Tuning a helical minibinder against an adenosylcobalamin biosynthesis protein

The starting design is a 67-residue helical minibinder that lays its second helix across the target, a bifunctional adenosylcobalamin biosynthesis protein from Rhodobacterales. Its first helix rests against a target loop, and its third reaches an acidic patch.

Target: MGYPKLSLILGGAASGKSSFAEKCVMQTNLPRSYLATAQGLDDEMQKKIQIHQRDRGPNWATTEVPIDLPGAVLEQPEGNVILIDCLTLWLTNLMLADQDCDRATQALFLAIQSRSAPVFTVSNETGHSVIPETSLGRKFQRLQGRLNMQAAAEANLVVMIIAGLPQILKGNLPWLSQ

Starting binder: MSEEVIEKFEELIEKADEENAKLIFRFMINMMDLYADDDDGELTDEDYEKLEDKMYEFIEKHNIKLR

Predicted structure:
């Protein structure tokens, strides 16, 4: 196989990070699980989620996972590569539910470590995120920063996407890609 | 444009009660991230206009007081 066990794909809003992560997953040529943390909070959002799933095509096993991401990781078929899209929205779900984000994050990475097939995850880079300057926004920035540091420490590959172009921060890409 | 929309969300979050502030915050983050994923890495002027429109719809639906 030769792929890292855990890859973290970082980028700002509109950076191309999800598209890059999807391409990485497809390159493994393994059966693919997509763990979606977005929630359809209104009709338009629900439609966009459905369109996104259709555009990805039928070769992805999609599961909606707002909260129990560690459990969902463990439930995926053992041979499947997993794409978690994304840790940012997962964090907002945890905050709204008053969950212990540090404990949930620790559980997630333990679940990932138990996998033999690769896991790819997407998260927002905090320095370029558009976040409200409020007490909730400041809490979110602190938690997002901590989550990203933990993810980067656990990951074997860390890539930052800037204007659709990958910058390797840690590890090596198993192939040359753009 | 995008700065104006974000500032509007900031006002709503600061003026809403704790429960509604959390709802507004999650709504904003989910909408912005969903549009970024949908546009293959770029948010358009139309995306920001949709976010603003959805903000007003969300406020009305949840009977959140503006100002």
């Amino acid at each position: 196989m030769g792929y890292p066990k855990l890859s973290l794909i970082l980028g700002g809003a509109a950076s191309g990070k999800s598209s890059f992560a999807e391409k990485c997953v497809m390159q493994t040529n393994l059966p693919r699980s997509y763990l979606a943390t977005a929630q359809g909070l209104d009709d338009e959002m629900q439609k966009k989620i459905q369109i996104h799933q259709r555009d990805r095509g039928p070769n992805w096993a999609t599961t909606e996972v707002p909260i129990d991401l560690p459990g969902a990781v463990l439930e995926q078929p053992e041979g499947n590569v997993i794409l978690i899209d994304c840790l940012t929205l997962w964090l907002t779900n945890l905050m709204l539910a008053d969950q212990d984000c540090d404990r949930a994050t620790q559980a997630l990475f333990l679940a990932i470590q138990s996998r033999s097939a690769p896991v790819f995850t997407v998260s927002n880079e905090t320095g370029h995120s558009v976040i409200p300057e409020t007490s909730l926004g400041r809490k979110f920035q602190r938690l997002q920063g901590r989550l990203n540091m933990q993810a980067a420490a656990e990951a074997n590959l860390v890539v930052m996407i800037i204007a659709g172009l990958p910058q390797i921060l840690k590890g090596n890409l198993p192939w040359l890609s753009q | 444009m995008s700065e104006e929309v974000i500032e509007k969300f900031e006002e709503l979050i600061e003026k809403a009660d704790e429960e509604n502030a959390k709802l507004i915050f999650r709504f904003m983050i989910n909408m912005m991230d969903l549009y970024a994923d949908d546009d293959d890495g770029e948010l358009t002027d139309e995306d920001y206009e949709k976010l603003e429109d959805k903000m007003y719809e969300f406020i009305e639906k949840h009977n959140i007081k503006l100002r």

All structures and binding changes here are computed, with nothing measured at the bench. Mutated residues belong to the binder, and the partners they contact belong to the target. Each step builds on the parent, meaning the best design so far.

1. Ile29Leu + Asp33Met changes helix 2, where Ile29 touches target Thr92 and Asp33 grazes Lys17, Leu89 and Asn124. Predicted affinity is about the same, so the parent stays. Leu29 adds Phe140, and Met33 lies against Thr88, Leu89 and Asn124, but the extra contact brings no evident benefit.

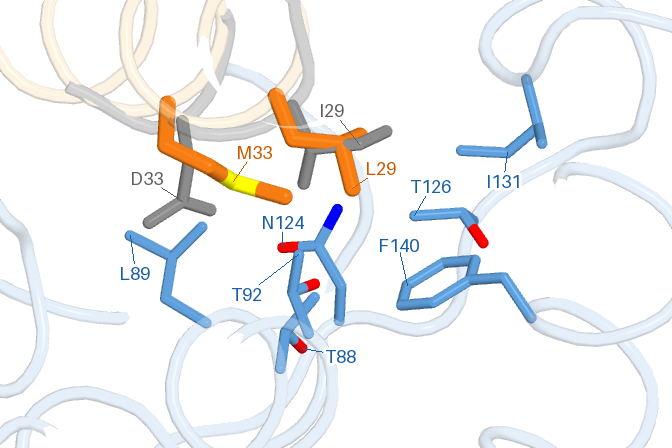
Ile29Leu + Asp33Met near target Leu89, Thr92 and Phe140, with old side chains gray, new ones orange and target residues blue. In every panel, a dashed line is a polar contact in that particular model; a bond that most other predictions lack is treated as absent in the text.

2. Met31Gln + Tyr35Phe alters helix 2 residues resting on target Met45 and Lys48, respectively. Again predicted affinity holds level, and neither mutation is kept. Gln31 still meets Met45, while Phe35 only skims Lys48, suggesting some tolerance along this edge.

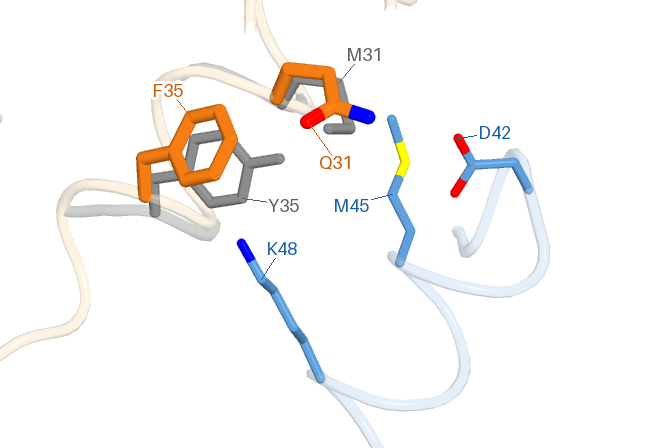
Met31Gln + Tyr35Phe beside target Met45 and Lys48.

3. Arg26Val + Asp37Lys is also in helix 2. Arg26 hydrogen-bonds to target Gln39 and touches Leu41, Thr92 and Leu96, while Asp37 leans on His52. This is expected to be a much stronger binder and becomes the parent. Val26 retains Thr92 and Leu96, and Lys37 adds a salt bridge to Asp85. A compact hydrophobe probably suits the first site and a positive charge the second, though their shares cannot be separated.

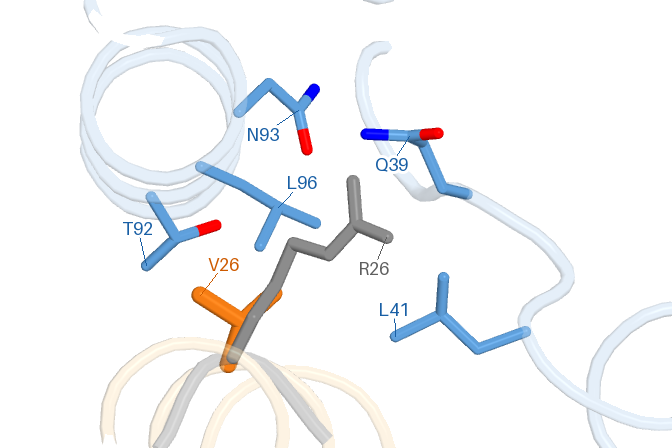
Arg26Val among target Gln39, Leu41, Thr92 and Leu96.

4. Glu10Ser + Ile29Met pairs helices 1 and 2. Glu10 lies along target Pro132 to Thr134, bonding to the backbone of Glu133 but sitting near its negative charge. Ile29 touches Thr92. Predicted affinity increases, and both mutations carry forward. Ser10 makes only light contact, and Met29 extends to Ile131 and Phe140. Relief of charge repulsion, better hydrophobic filling or both could be responsible.

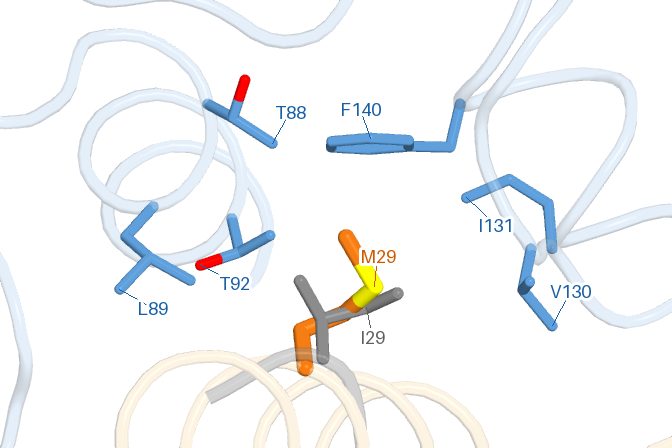
Ile29Met with target Thr92, Ile131 and Phe140.

5. Ile6Leu + Glu14Met + Asn30Met + Met32Ile spans the same helices. Ile6 and Met32 touch target Val130, Glu14 touches Thr134, and Asn30 meets Met45 and bonds to the Gln39 backbone. The parent stays, since predicted affinity hardly moves. Leu6 keeps its contact, while Met14 and Ile32 loosen theirs. Met30 trades the hydrogen bond for nonpolar contact with Ala38 and Leu89, perhaps an even exchange.

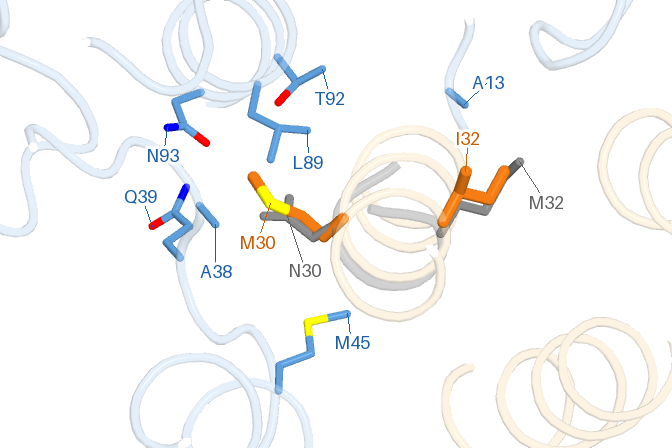
Asn30Met + Met32Ile near target Ala13, Ala38, Gln39 and Leu89.

6. Ile13Trp + Leu34Lys replaces two aliphatic residues. Ile13 in helix 1 contacts target Pro132, Thr134 and Leu136, and Leu34 in helix 2 contacts Met45, Lys48, Ile49 and His52. Predicted affinity decreases sharply, and the pair is dropped. Trp13 loses Leu136, and Lys34 loses Met45 and His52. The indole may be too bulky, and the lysine brings charge to a largely nonpolar site beside Lys48.

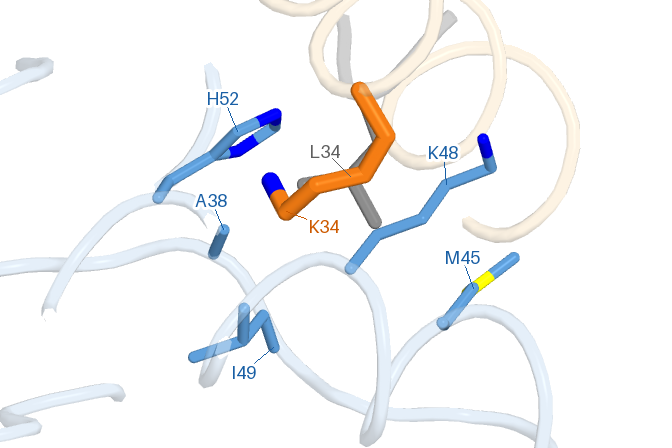
Leu34Lys against target Met45, Lys48, Ile49 and His52.

7. In Lys22Glu + Phe58Ile, helix 2's Lys22 starts out paired with target Asp98 and touching Leu136, while helix 3's Phe58 brushes Leu41. The variant is expected to be a weaker binder and is set aside. Glu22 keeps Leu136 but loses the salt bridge, and Ile58 has no lasting contact. Placing an acid near Asp98 is the likelier cause.

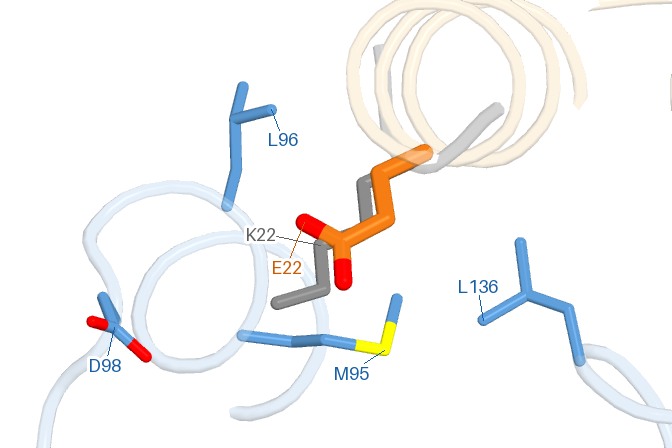
Lys22Glu near target Asp98 and Leu136.

8. Val26Arg + Asn30Glu + Glu42Arg + Phe58Leu comes next. Val26 touches target Thr92 and Leu96, Asn30 bonds to the Gln39 backbone, the loop residue Glu42 meets Ala14, and Phe58 grazes Leu41. A large decrease in predicted affinity leaves the parent in place. Arg26 gives up Thr92 for Leu41, Glu30 keeps the backbone bond, Arg42 eases off Ala14, and Leu58 loses touch. Charges at 26 and 30, amid nonpolar target residues, may be costly. That fits step 3, although neither step isolates position 26.

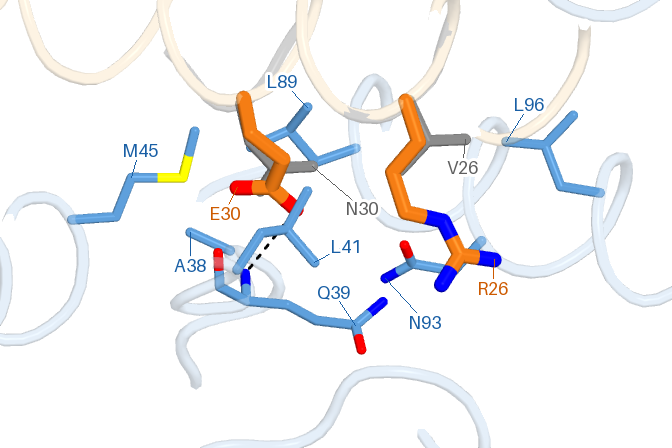
Val26Arg + Asn30Glu around target Gln39, Leu41 and Leu96.

9. Met31Phe + Asp33Glu + Ala36Gly + His62Glu mostly concerns helix 2. Met31 touches target Met45, Asp33 touches Leu89, and Ala36 skims Ala13, while His62 in helix 3 has no stable partner. Predicted affinity increases, making this the new parent. Glu33 now forms a salt bridge with Lys17 and a hydrogen bond with Asn124, and the other positions change little in their contacts. Glutamate's extra methylene plausibly brings the carboxylate within reach, but it is not tested alone.

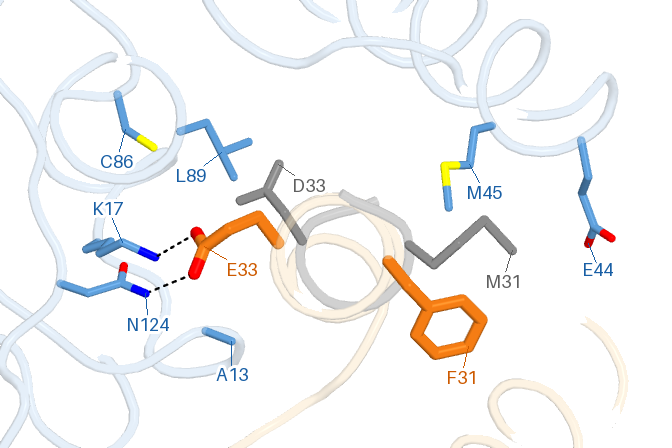
Met31Phe + Asp33Glu with target Lys17, Met45 and Asn124.

10. Met28Tyr + Lys54Ser changes a helix 2 contact with target Pro132 and helix 3's salt bridges to Asp42 and Glu44. It is expected to bind about as well as the parent, which is retained. Tyr28 gains a hydrogen bond to the Val130 backbone, while Ser54 gives up the bridges. The effects may cancel, or both may be small.

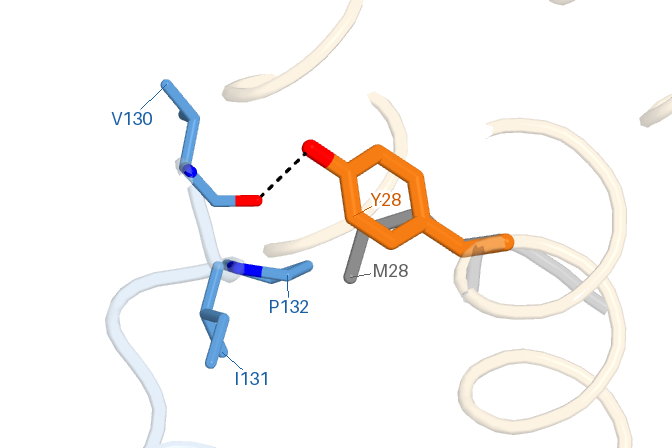
Met28Tyr alongside target Val130 and Pro132.

11. With Ile13Phe + Phe27Met, the residues replaced are Ile13, on target Pro132, Thr134 and Leu136, and helix 2's Phe27, on Leu41 and Met45. Predicted affinity decreases, so neither is adopted. Met27 keeps the same partners, but Phe13 loses Leu136, as tryptophan did. An aromatic ring seems to fit here less well than isoleucine.

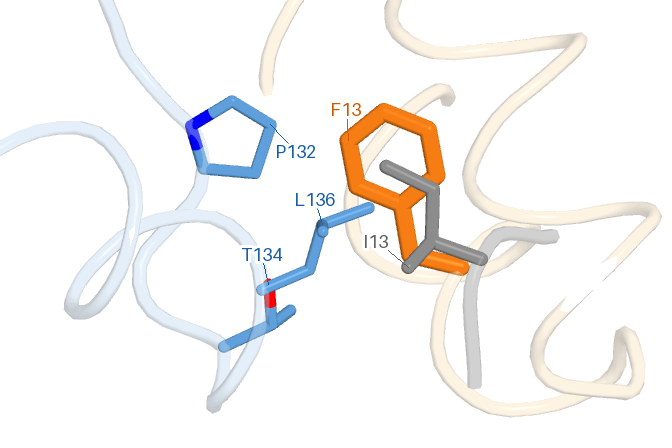
Ile13Phe by target Pro132, Thr134 and Leu136.

12. Ala21Val + Asp38Val puts two valines in helix 2. Ala21 grazes target Leu136, and Asp38 has a salt bridge to Lys48 and a hydrogen bond to His52. The result is expected to be a far weaker binder and is discarded. Val21 sits closer against Leu136, and Val38 touches His52 with neither polar interaction. Losing those is the simplest explanation, though crowding at 21 could contribute.

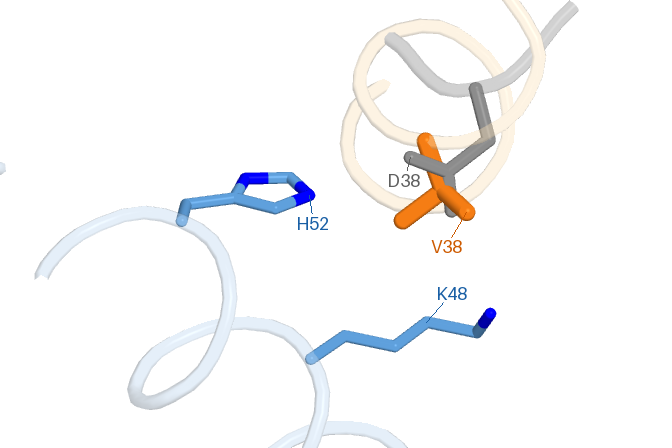
Asp38Val facing target Lys48 and His52.

13. Asn30Val + Leu34Phe alters the middle of helix 2. Asn30 bonds to the target Gln39 backbone and touches Leu41 and Leu89, while Leu34 contacts Ala38, Met45 and Ile49. Predicted affinity decreases steeply, and the parent stands. Val30 reaches only Met45, and Phe34 swaps Met45 for His52. Since Met30 also lacked the hydrogen bond in step 5, poor shape seems a better explanation than that loss alone.

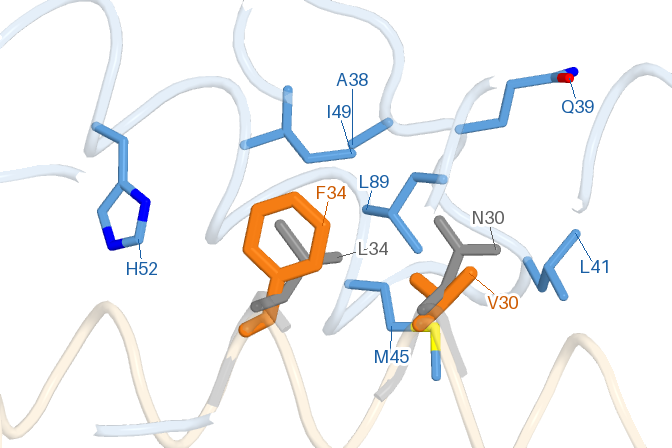
Asn30Val + Leu34Phe among target Ala38, Gln39, Met45 and Ile49.

14. In Lys37His + Gly41Leu, Lys37 begins paired with target Asp85, bonded to Tyr34 and touching His52, with Arg56 nearby. Gly41, in the following loop, makes a backbone hydrogen bond to Ala14. This is expected to be a weaker binder and is not kept. His37 retains only His52, and Leu41 loses the backbone bond. Histidine is probably too short and weakly charged, and the loop may need glycine's flexibility.

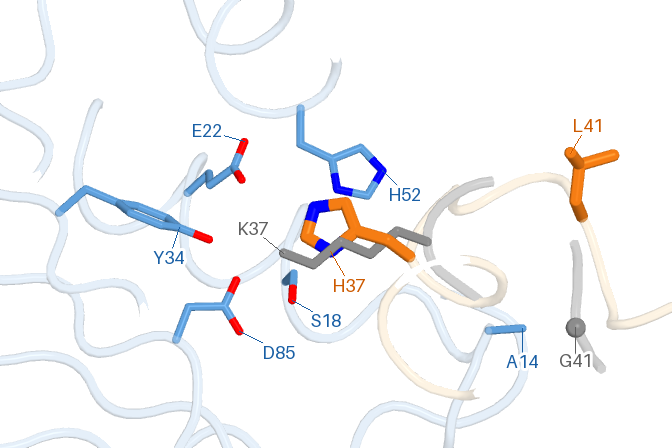
Lys37His + Gly41Leu near target Ala14, Tyr34, His52 and Asp85.

15. Met32Trp + Gly41Tyr replaces Met32, lightly touching target Ala13 and Val130, and the glycine bonded to Ala14. Predicted affinity decreases, leaving the parent unchanged. Trp32 gains a hydrogen bond to the Val130 backbone, but Tyr41 makes no steady contact. Both replacements of Gly41 lose the Ala14 bond, which casts suspicion on that position.

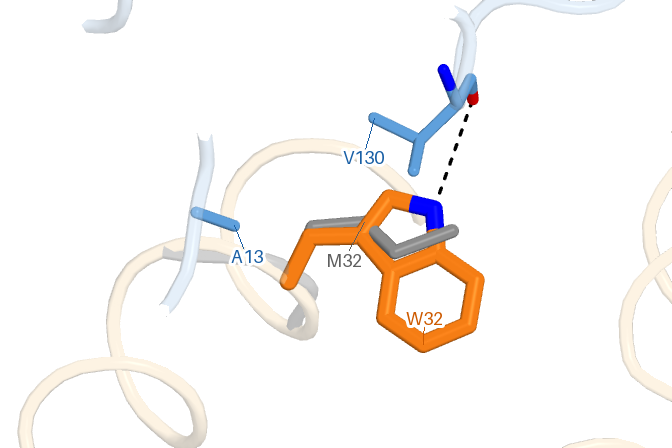
Met32Trp next to target Ala13 and Val130.

16. Phe27Arg + Met28Phe + Glu33Phe + Lys37Asp reworks helix 2. Phe27 touches target Leu41 and Met45, Met28 touches Pro132, Glu33 engages Lys17 and Asn124, and Lys37 engages Asp85 and Tyr34. The variant is expected to be a much weaker binder and is dropped. Arg27 pairs with Asp42, Phe28 keeps Pro132, Phe33 rests against Thr88, Leu89 and Asn124, and Asp37 pairs with Lys17. The new salt bridges apparently cannot make up for the polar network lost at 33 and 37.

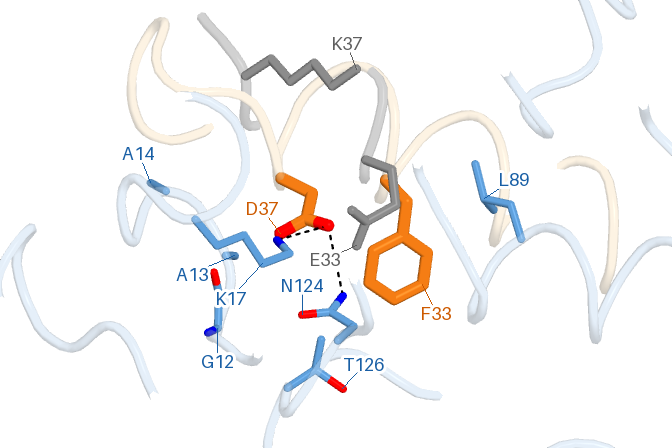
Glu33Phe + Lys37Asp around target Lys17, Leu89 and Asn124.

The best design comes from step 9 and carries Glu10Ser + Arg26Val + Ile29Met + Met31Phe + Asp33Glu + Ala36Gly + Asp37Lys + His62Glu. It has a confidently modelled interface and is expected to be a much stronger binder than the start.

Final binder: MSEEVIEKFSELIEKADEENAKLIFVFMMNFMELYGKDDDGELTDEDYEKLEDKMYEFIEKENIKLR

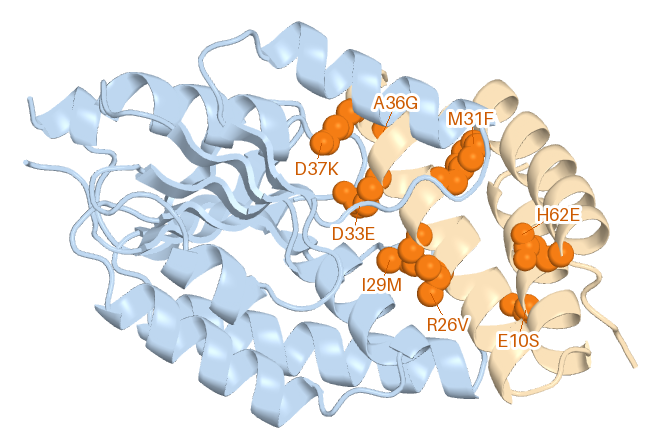
The final complex, with the target pale blue, the binder pale orange and side chains that differ from the start as orange spheres.

Because mutations came in groups, the preferences at single positions are inferences. The predictions favor a hydrophobic face with well-matched sizes: binder Ile13 on target Leu136, Phe25 and Met29 on Phe140, Val26 on Thr92 and Leu96, and Leu34 on Met45 and Ile49. Around it they favor complementary charges, with binder Lys22 at target Asp98, Glu33 at Lys17, Lys37 at Asp85 and Asp38 at Lys48. Binder Ser10, Asn30 and Gly41 supply hydrogen bonds to the target backbone.

The predictions disfavor aromatics at binder positions 13 and 34, charges at 26, 30 and 34, valine at 30, bulk at 41, and giving up those four salt bridges. An acid at 10, beside target Glu133, also looks best avoided.